Mutating a nanobody against a Bacillus AbrB/MazE/SpoVT family domain

A phenylalanine on a beta strand is the landmark of this binding site, offering an aromatic ring for a binder to gather around. It belongs to an AbrB/MazE/SpoVT family DNA-binding domain-containing protein from Bacillus, and the binder was a nanobody of 112 residues. All the complexes described here were modeled, and every binding outcome is a prediction drawn from them, not a measurement.

Target sequence: MTIIKKIDKNGQITIPKDMLRELNFKDGLFVSVYRRQHLIIIEQKVNDAVSQCVLRNGRVSVPVELRYLLKIDNFTRLEVNVCLSTQKVFIKPLLQ

Starting nanobody: EVQLVESGGGLVQAGGSLRLSCVASGIGANLKYAAWYRQPPGNERDWVATINPVQTAYADSVKGRFTVSRDNAKNTLYLQMNSLEPEDTATYYCWDQRRDIWGQGTLVTVSS

Backbone model:
């Protein structure tokens, strides 16, 4: 499942409700948010070595460092995918 | 095996305060990534508050009235509940995110 999203002015991305349901992600959950090459990965597995962000009202903050490294602003289109077998959300910035 | 036991629930009048505790026991027990949820009678379990070593977060319905905290030496998670309202009536559950385990809950009843 692929959905196009943008970062809001508070640096947050809204994860589609269907993806949250498939992953069994609930409000109050800490998610790990980190970069692999030019992808942002969000997963439920706790990892103190990366940013931990709270899932709230379907929204997750994308750390400023990651937005800077990947040149993401409020106009950047982001391709959002889910991989159920790994329980991860993949976010790919679409340049242009 | 890690176990979570909540306590501190009871009957309280609206406007009152109550402090819930959740003690984690067992080998390797800790509550670094933990949360409070509540289940009102006949309803789904709702998120209340979440804590890790560097941050806390609250559901909008309790922000400003409830405070989550932790005592690492006692492996105890707390929920300070102030300005209680009848809609805060629920069974309150402690959740350890790393192990995905729940306590058995403690009942809070807020009378008008």
């Amino acid at each position: 499942m692929t959905i196009i999203k943008k970062i809001d002015k508070n640096g947050q991305i809204t994860i589609p409700k269907d993806m949250l349901r498939e992953l069994n992600f609930k409000d109050g959950l800490f998610v790990s948010v980190y970069r692999r090459q030019h992808l942002i990965i969000i997963e439920q597995k706790v990892n103190d070595a990366v940013s931990q962000c709270v899932l709230r009202n379907g929204r997750v903050s994308v750390p400023v460092e990651l937005r800077y490294l990947l040149k993401i602003d409020n106009f950047t289109r982001l391709e959002v995918n889910v991989c159920l077998s790994t329980q991860k959300v993949f976010i790919k910035p679409l340049l242009q | 095996e890690v176990q979570l036991v909540e306590s501190g629930g009871g009957l309280v009048q609206a406007g009152g305060s109550l402090r819930l505790s959740c003690v984690a026991s067992g080998i390797g027990a800790n509550l670094k990534y933990a949360a409070w949820y509540r289940q009102p009678p006949g309803n789904e379990r709702d998120w209340v508050a979440t804590i890790n070593p560097v941050q806390t977060a609250y559901a909008d319905s309790v922000k400003g009235r409830f405070t989550v905290s932790r005592d690492n030496a006692k492996n105890t998670l707390y929920l300070q509940m102030n300005s209680l309202e009848p809609e805060d009536t629920a069974t309150y559950y402690c959740w350890d995110q790393r192990r995905d385990i729940w306590g058995q809950g403690t009942l809070v009843t807020v009378s008008s």

Residues are numbered sequentially along each chain, without an antibody numbering scheme. At the start, the nanobody's Tyr33, Thr50, Asn52, Gln55 and Gln97 surrounded that ring, the target's Phe30. The nanobody's framework covered target Lys26, Asp27 and Gly28, and its Asp60 formed a salt bridge with target Arg56. Each step mutated the best design so far, called the parent, and was judged against it.

Step 1. With Thr50Val, the nanobody was predicted to bind the target far less tightly. In the parent, this CDR2 threonine lay against target Gly28 and Phe30 and hydrogen-bonded to the Gly28 backbone. The variant could not be placed reliably on the target. Valine has nearly the shape of threonine but a methyl in place of the hydroxyl, so the lost hydrogen bond is the likely cause.

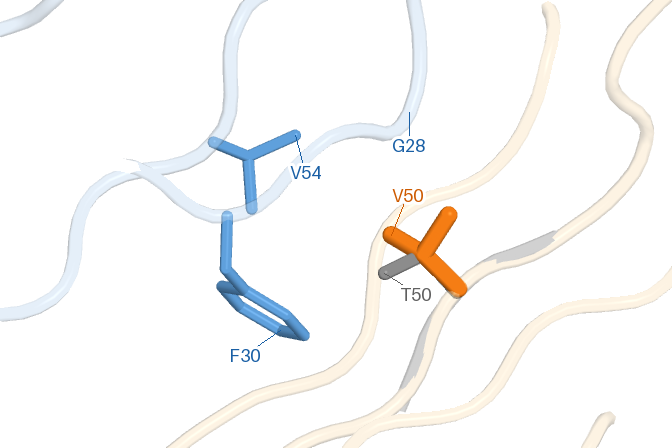
Thr50Val laid onto the parent's pose near target Gly28, Phe30 and Val54, with the old side chain gray, the new one orange and target residues blue. Here and below, any dashes link polar atoms that lie close in one sampled model; the text counts only contacts that most of the models share.

Step 2. When the nanobody took on Tyr33Lys, Ile51Asn and Tyr58Val, its complex was expected to form far less readily. Tyr33, in CDR1, had rested on target Phe30, Val46 and Gln52 and hydrogen-bonded to Asp48. In CDR2, Ile51 had grazed target Phe30, and Tyr58 had made a backbone hydrogen bond to Arg56. No dependable pose emerged. Tyr33 had the most contact to lose, but the three effects could not be separated.

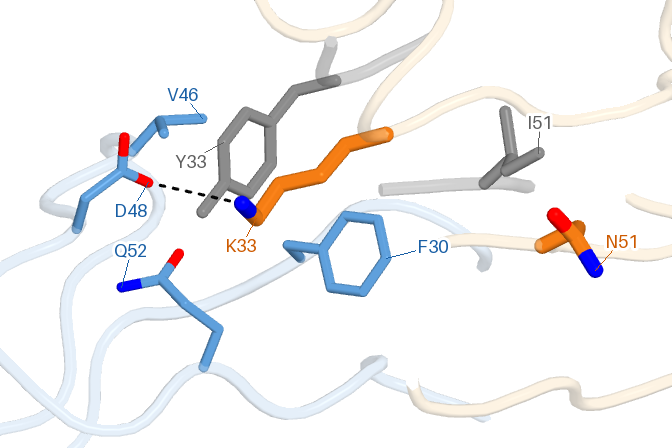
Tyr33Lys and Ile51Asn, with target Phe30, Val46, Asp48 and Gln52.

Step 3. The Ala34Val variant was a better predicted binder than the parent. This CDR1 alanine had no stable contact with the target, and valine only brushed target Phe30. Meanwhile, the nanobody's Thr50 stopped packing against Gly28, though it kept its hydrogen bond. These contacts do not explain the gain; the branched side chain may have steadied the nanobody's own structure. Ala34Val was carried forward.

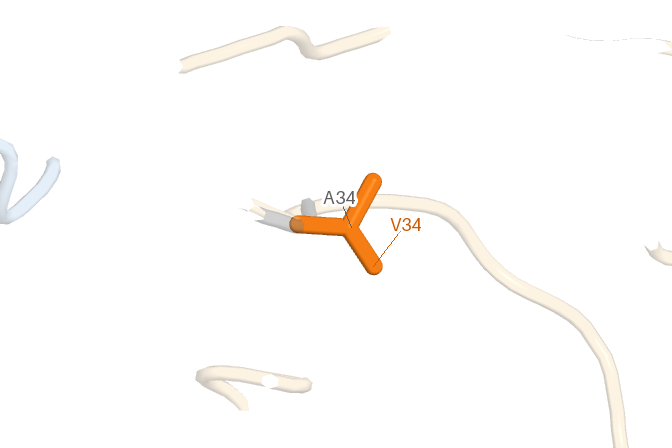
Ala34Val, with no target residue near enough to be drawn.

Step 4. The Trp95Gln variant's computed affinity was much lower than the parent's. The CDR3 tryptophan had lain against target Lys26 and Leu29, and with glutamine the model found no convincing complex. A broad indole ring can cover both a leucine and the hydrocarbon stem of a lysine, which a smaller, polar amide probably could not do.

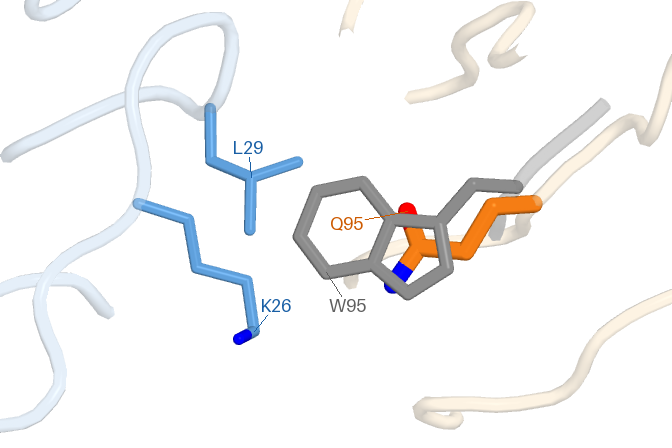
Trp95Gln, with target Lys26 and Leu29.

Step 5. With Tyr33Leu, Thr50Arg and Gln55Lys, modeled binding became much weaker. All three original residues had touched target Phe30, and each had supplied a hydrogen bond: Tyr33 to target Asp48, Thr50 to the Gly28 backbone and CDR2's Gln55 to the Gln52 backbone. The variant's position on the target was uncertain. Losing the Thr50 hydroxyl may have been enough, as step 1 suggested, but no mutation here was isolated.

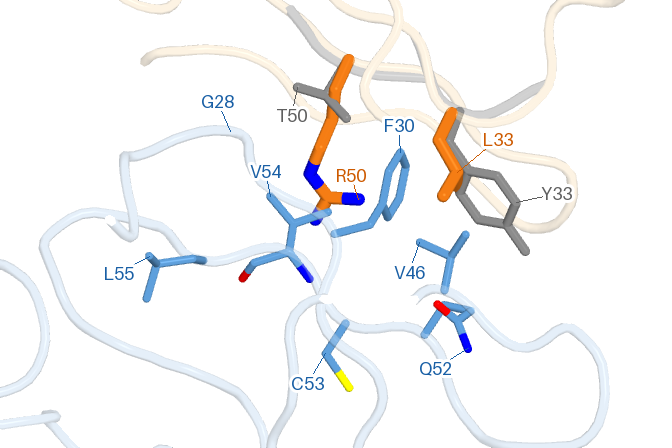
Tyr33Leu and Thr50Arg laid onto the parent's pose, with target residues including Gly28, Phe30, Val46 and Gln52.

Step 6. After Ala57Leu, the complex was predicted to form far less readily. The methyl group of this CDR2 alanine had sat against target Val54, and the leucine variant gave no trustworthy pose. Enlarging a nonpolar side chain helps when there is a cavity to fill. Here the surfaces probably already met, leaving no room for leucine.

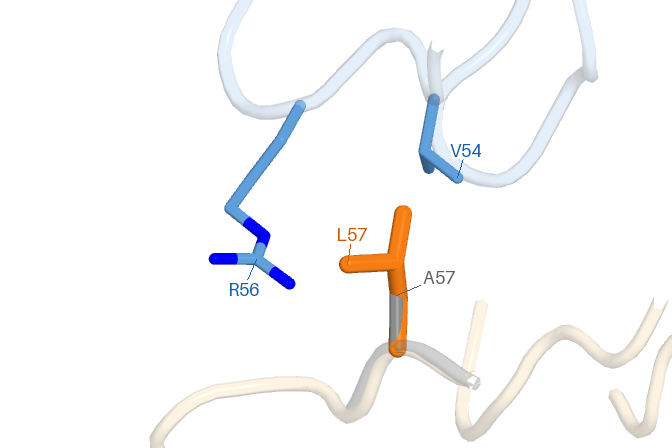
Ala57Leu laid onto the parent's pose, with target Val54 and Arg56.

Step 7. The Tyr33Thr variant was, by prediction, a far worse binder than the parent. No reliable complex was obtained, and this time position 33 had changed alone. Threonine keeps a hydroxyl but is much shorter, so it presumably gave up the tyrosine's reach across target Phe30, Val46, Gln52 and Asp48 without supplying anything in return.

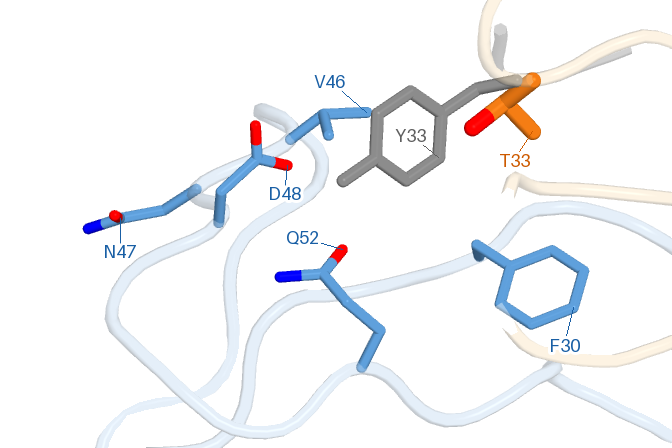
Tyr33Thr, with target Phe30, Val46, Asn47, Asp48 and Gln52.

Step 8. For the Tyr33Met, Trp95Tyr and Gln97Asp variant, predicted affinity fell far below the parent's. Besides altering the contacts of Tyr33 and shrinking the ring against target Lys26 and Leu29, this step replaced a CDR3 glutamine that had packed against target Leu29 and Phe30 and hydrogen-bonded to the backbone of Phe30 and Gln44. Aspartate is shorter and cannot donate hydrogen bonds as an amide does. The pose was unresolved, and any of the three mutations could have been responsible.

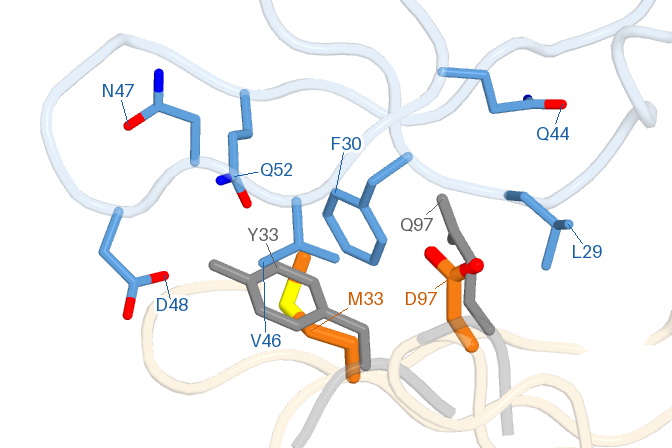
Tyr33Met and Gln97Asp, with target residues including Leu29, Phe30, Gln44 and Asp48.

Step 9. With Gln55Ile, the nanobody appeared in the model to bind more tightly. Glutamine had touched target Phe30 and hydrogen-bonded to the backbone of target Gln52, whereas isoleucine kept only the ring contact. A nonpolar neighbor for the phenylalanine was apparently worth more than that hydrogen bond, perhaps because burying an amide means stripping water from it. Gln55Ile joined Ala34Val in the parent.

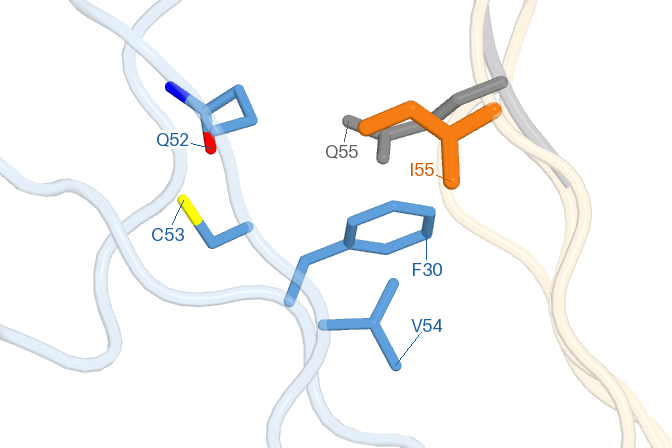
Gln55Ile, with target Phe30, Gln52, Cys53 and Val54.

Step 10. With Ile51Ala, Asn52Arg and Tyr58Ser together, the complex was expected to form much less readily. These CDR2 replacements kept their predecessors' contacts: Ala51 skimmed target Phe30, Arg52 packed against it, and Ser58 retained the backbone hydrogen bond to target Arg56. However, the nanobody's Ile55 lost its hold on Phe30. The long arginine may have crowded it out, although the other two mutations could have contributed.

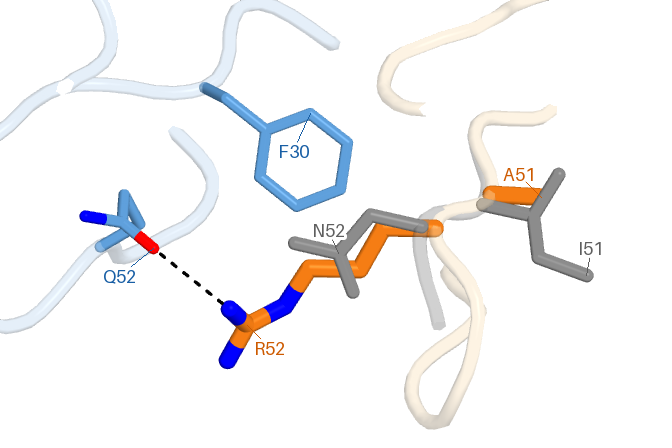
Asn52Arg and Ile51Ala, with target Phe30 and Gln52.

Step 11. The Asn52Leu variant was a far poorer predicted binder than the parent. Asparagine had rested against target Phe30, and leucine left the model without a credible pose. Read alongside step 10, this suggests that position 52 needed a compact, polar side chain. The nonpolar swap favored at position 55 did not transfer to another neighbor of the same ring.

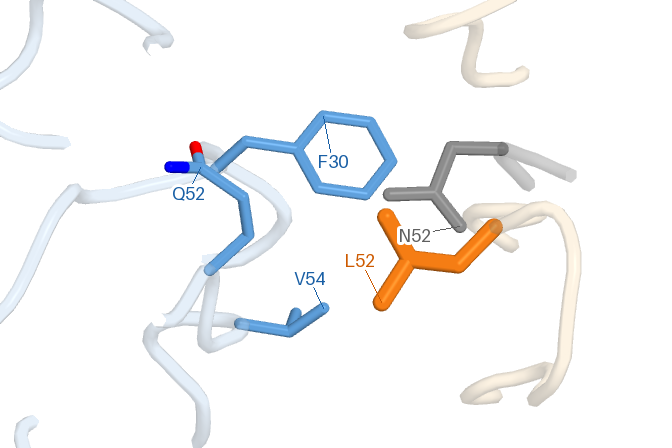
Asn52Leu, with target Phe30, Gln52 and Val54.

Step 12. The computed affinity of the Pro53Asp, Val54Arg and Arg98Gly variant was about the same as the parent's. The nanobody's positions 53 and 54, in CDR2, had made no lasting target contact, and only the new Arg54 gained a faint one, with target Gln52. In CDR3, glycine gave up Arg98's salt bridge to target Asp48 and most of its contact with Val46. Those interactions were either dispensable or offset by the other changes. The parent was kept.

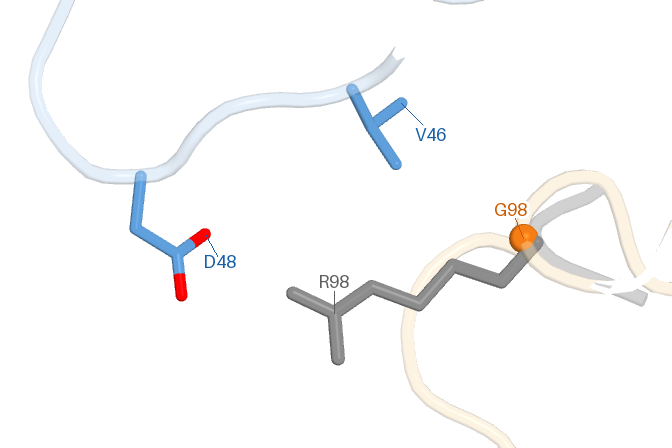
Arg98Gly, with target Val46 and Asp48.

Step 13. With Thr56Ala, the nanobody was predicted to bind about as tightly as before. Neither side chain at this CDR2 position engaged the target consistently, so there was probably little to gain or lose. The mutation was not retained.

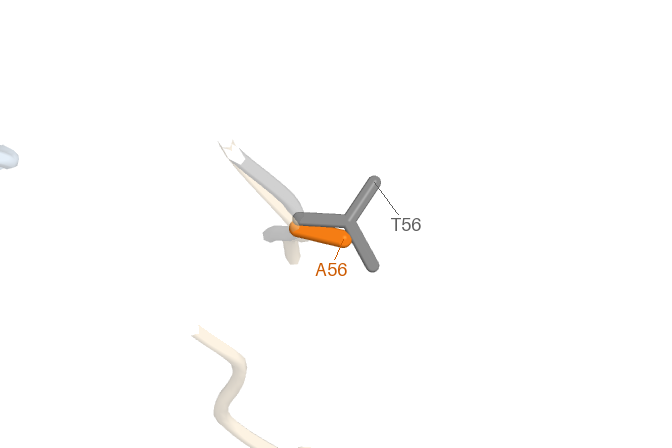
Thr56Ala, with no target residue within drawing range.

Step 14. After Ile51Arg, the complex was expected to form about as readily, and the parent stood. Arginine, like isoleucine, made only glancing contact with target Phe30. Tolerance of such a change in size and charge suggests that this side chain contributed little to the interface.

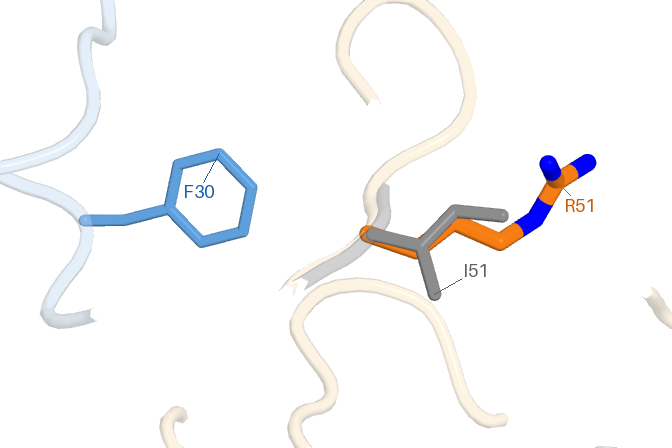
Ile51Arg, with target Phe30.

Step 15. The Tyr33Asp, Val54Arg and Asp100Asn variant was a far better predicted binder than the parent. Asp33 gave up the tyrosine's contacts with target Val46, Gln52 and Asp48, but stayed against Phe30 and formed a salt bridge with target Lys45. The nanobody's Arg54 just reached target Gln52, and position 100, in CDR3, remained out of steady contact. Elsewhere, the nanobody's Thr50 gained packing against target Val54 and its Asn52 hydrogen-bonded to target Gln52. Less favorably, its Gln97 lost the hydrogen bond to target Gln44, and its Lys32 came near the like charge of Lys45. The salt bridge is a plausible source of the gain, since lysine, leucine, threonine and methionine at position 33 could not have formed it, but Tyr33Asp was never tested alone. All three mutations were carried forward.

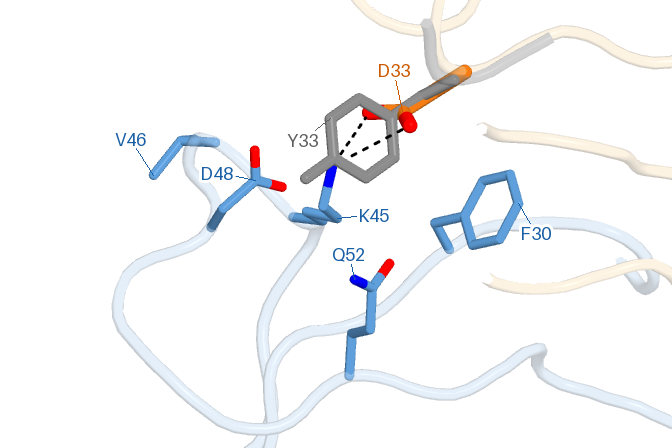
Tyr33Asp, with target Phe30, Lys45, Val46, Asp48 and Gln52.

Step 16. The Tyr58Gln variant's modeled affinity roughly matched the parent's. In this parent, Tyr58 only grazed target Arg56, while the variant showed the backbone hydrogen bond seen in earlier designs. That bond needs no particular side chain, and its return brought no evident benefit. Tyrosine stayed.

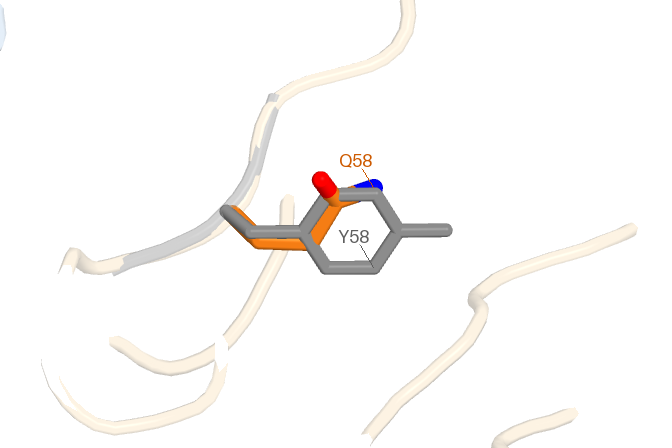
Tyr58Gln, with no target residue close enough to show.

Step 17. With Ile51Val, predicted binding was essentially unchanged. Valine, one carbon smaller, touched target Phe30 as lightly as isoleucine had, again suggesting a tolerant position. The parent was kept.

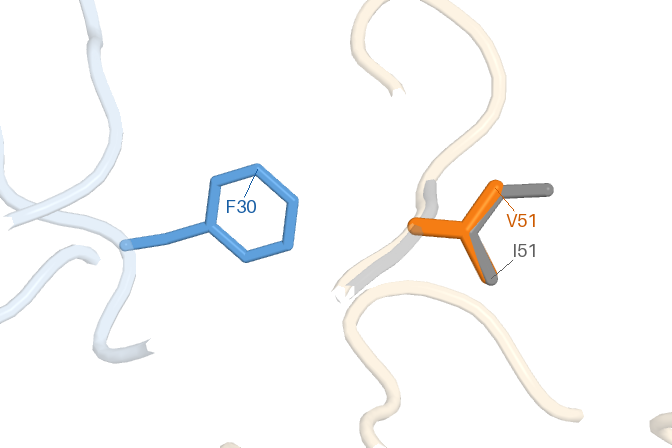
Ile51Val, with target Phe30.

The best design was the one from step 15, carrying Tyr33Asp, Ala34Val, Val54Arg, Gln55Ile and Asp100Asn. It was predicted to bind far better than the starting nanobody, and its interface was modeled with confidence.

Final nanobody: EVQLVESGGGLVQAGGSLRLSCVASGIGANLKDVAWYRQPPGNERDWVATINPRITAYADSVKGRFTVSRDNAKNTLYLQMNSLEPEDTATYYCWDQRRNIWGQGTLVTVSS

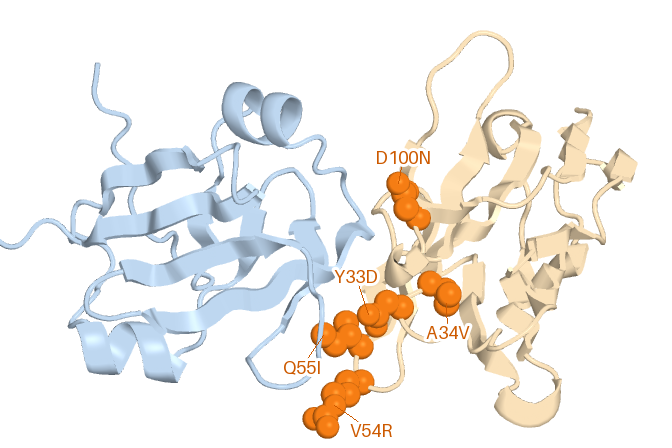
The whole final complex, with the target pale blue, the nanobody pale orange and the side chains that differ from the start as orange spheres.

For this target, the predictions favor surrounding Phe30 with a mix of side chains. On the nanobody, these are a small hydroxyl at 50 to bond with the target's Gly28 backbone, a compact amide at 52 to reach target Gln52, and a branched nonpolar residue at 55. Glutamine at 97 bonds to the Phe30 backbone, though it was never changed alone. Valine is preferred to alanine at 34, for unclear reasons. At 33, the best design has an aspartate paired with target Lys45, next to a Lys32 paired with target Asp48.

Beyond the ring, the predictions favor a large aromatic at nanobody position 95 over target Lys26 and Leu29, and a very small side chain at 57 against target Val54. Framework Tyr37, Trp47 and Trp102 complete the contact along target Lys26 to Gly28, but were not varied. Positions 51, 56 and 58 accepted some single changes without predicted gain. The changes to avoid are removing the hydroxyl at 50, putting leucine at 52 or 57, replacing the ring at 95 with a small polar group, and giving up tyrosine at 33 without a new interaction to compensate.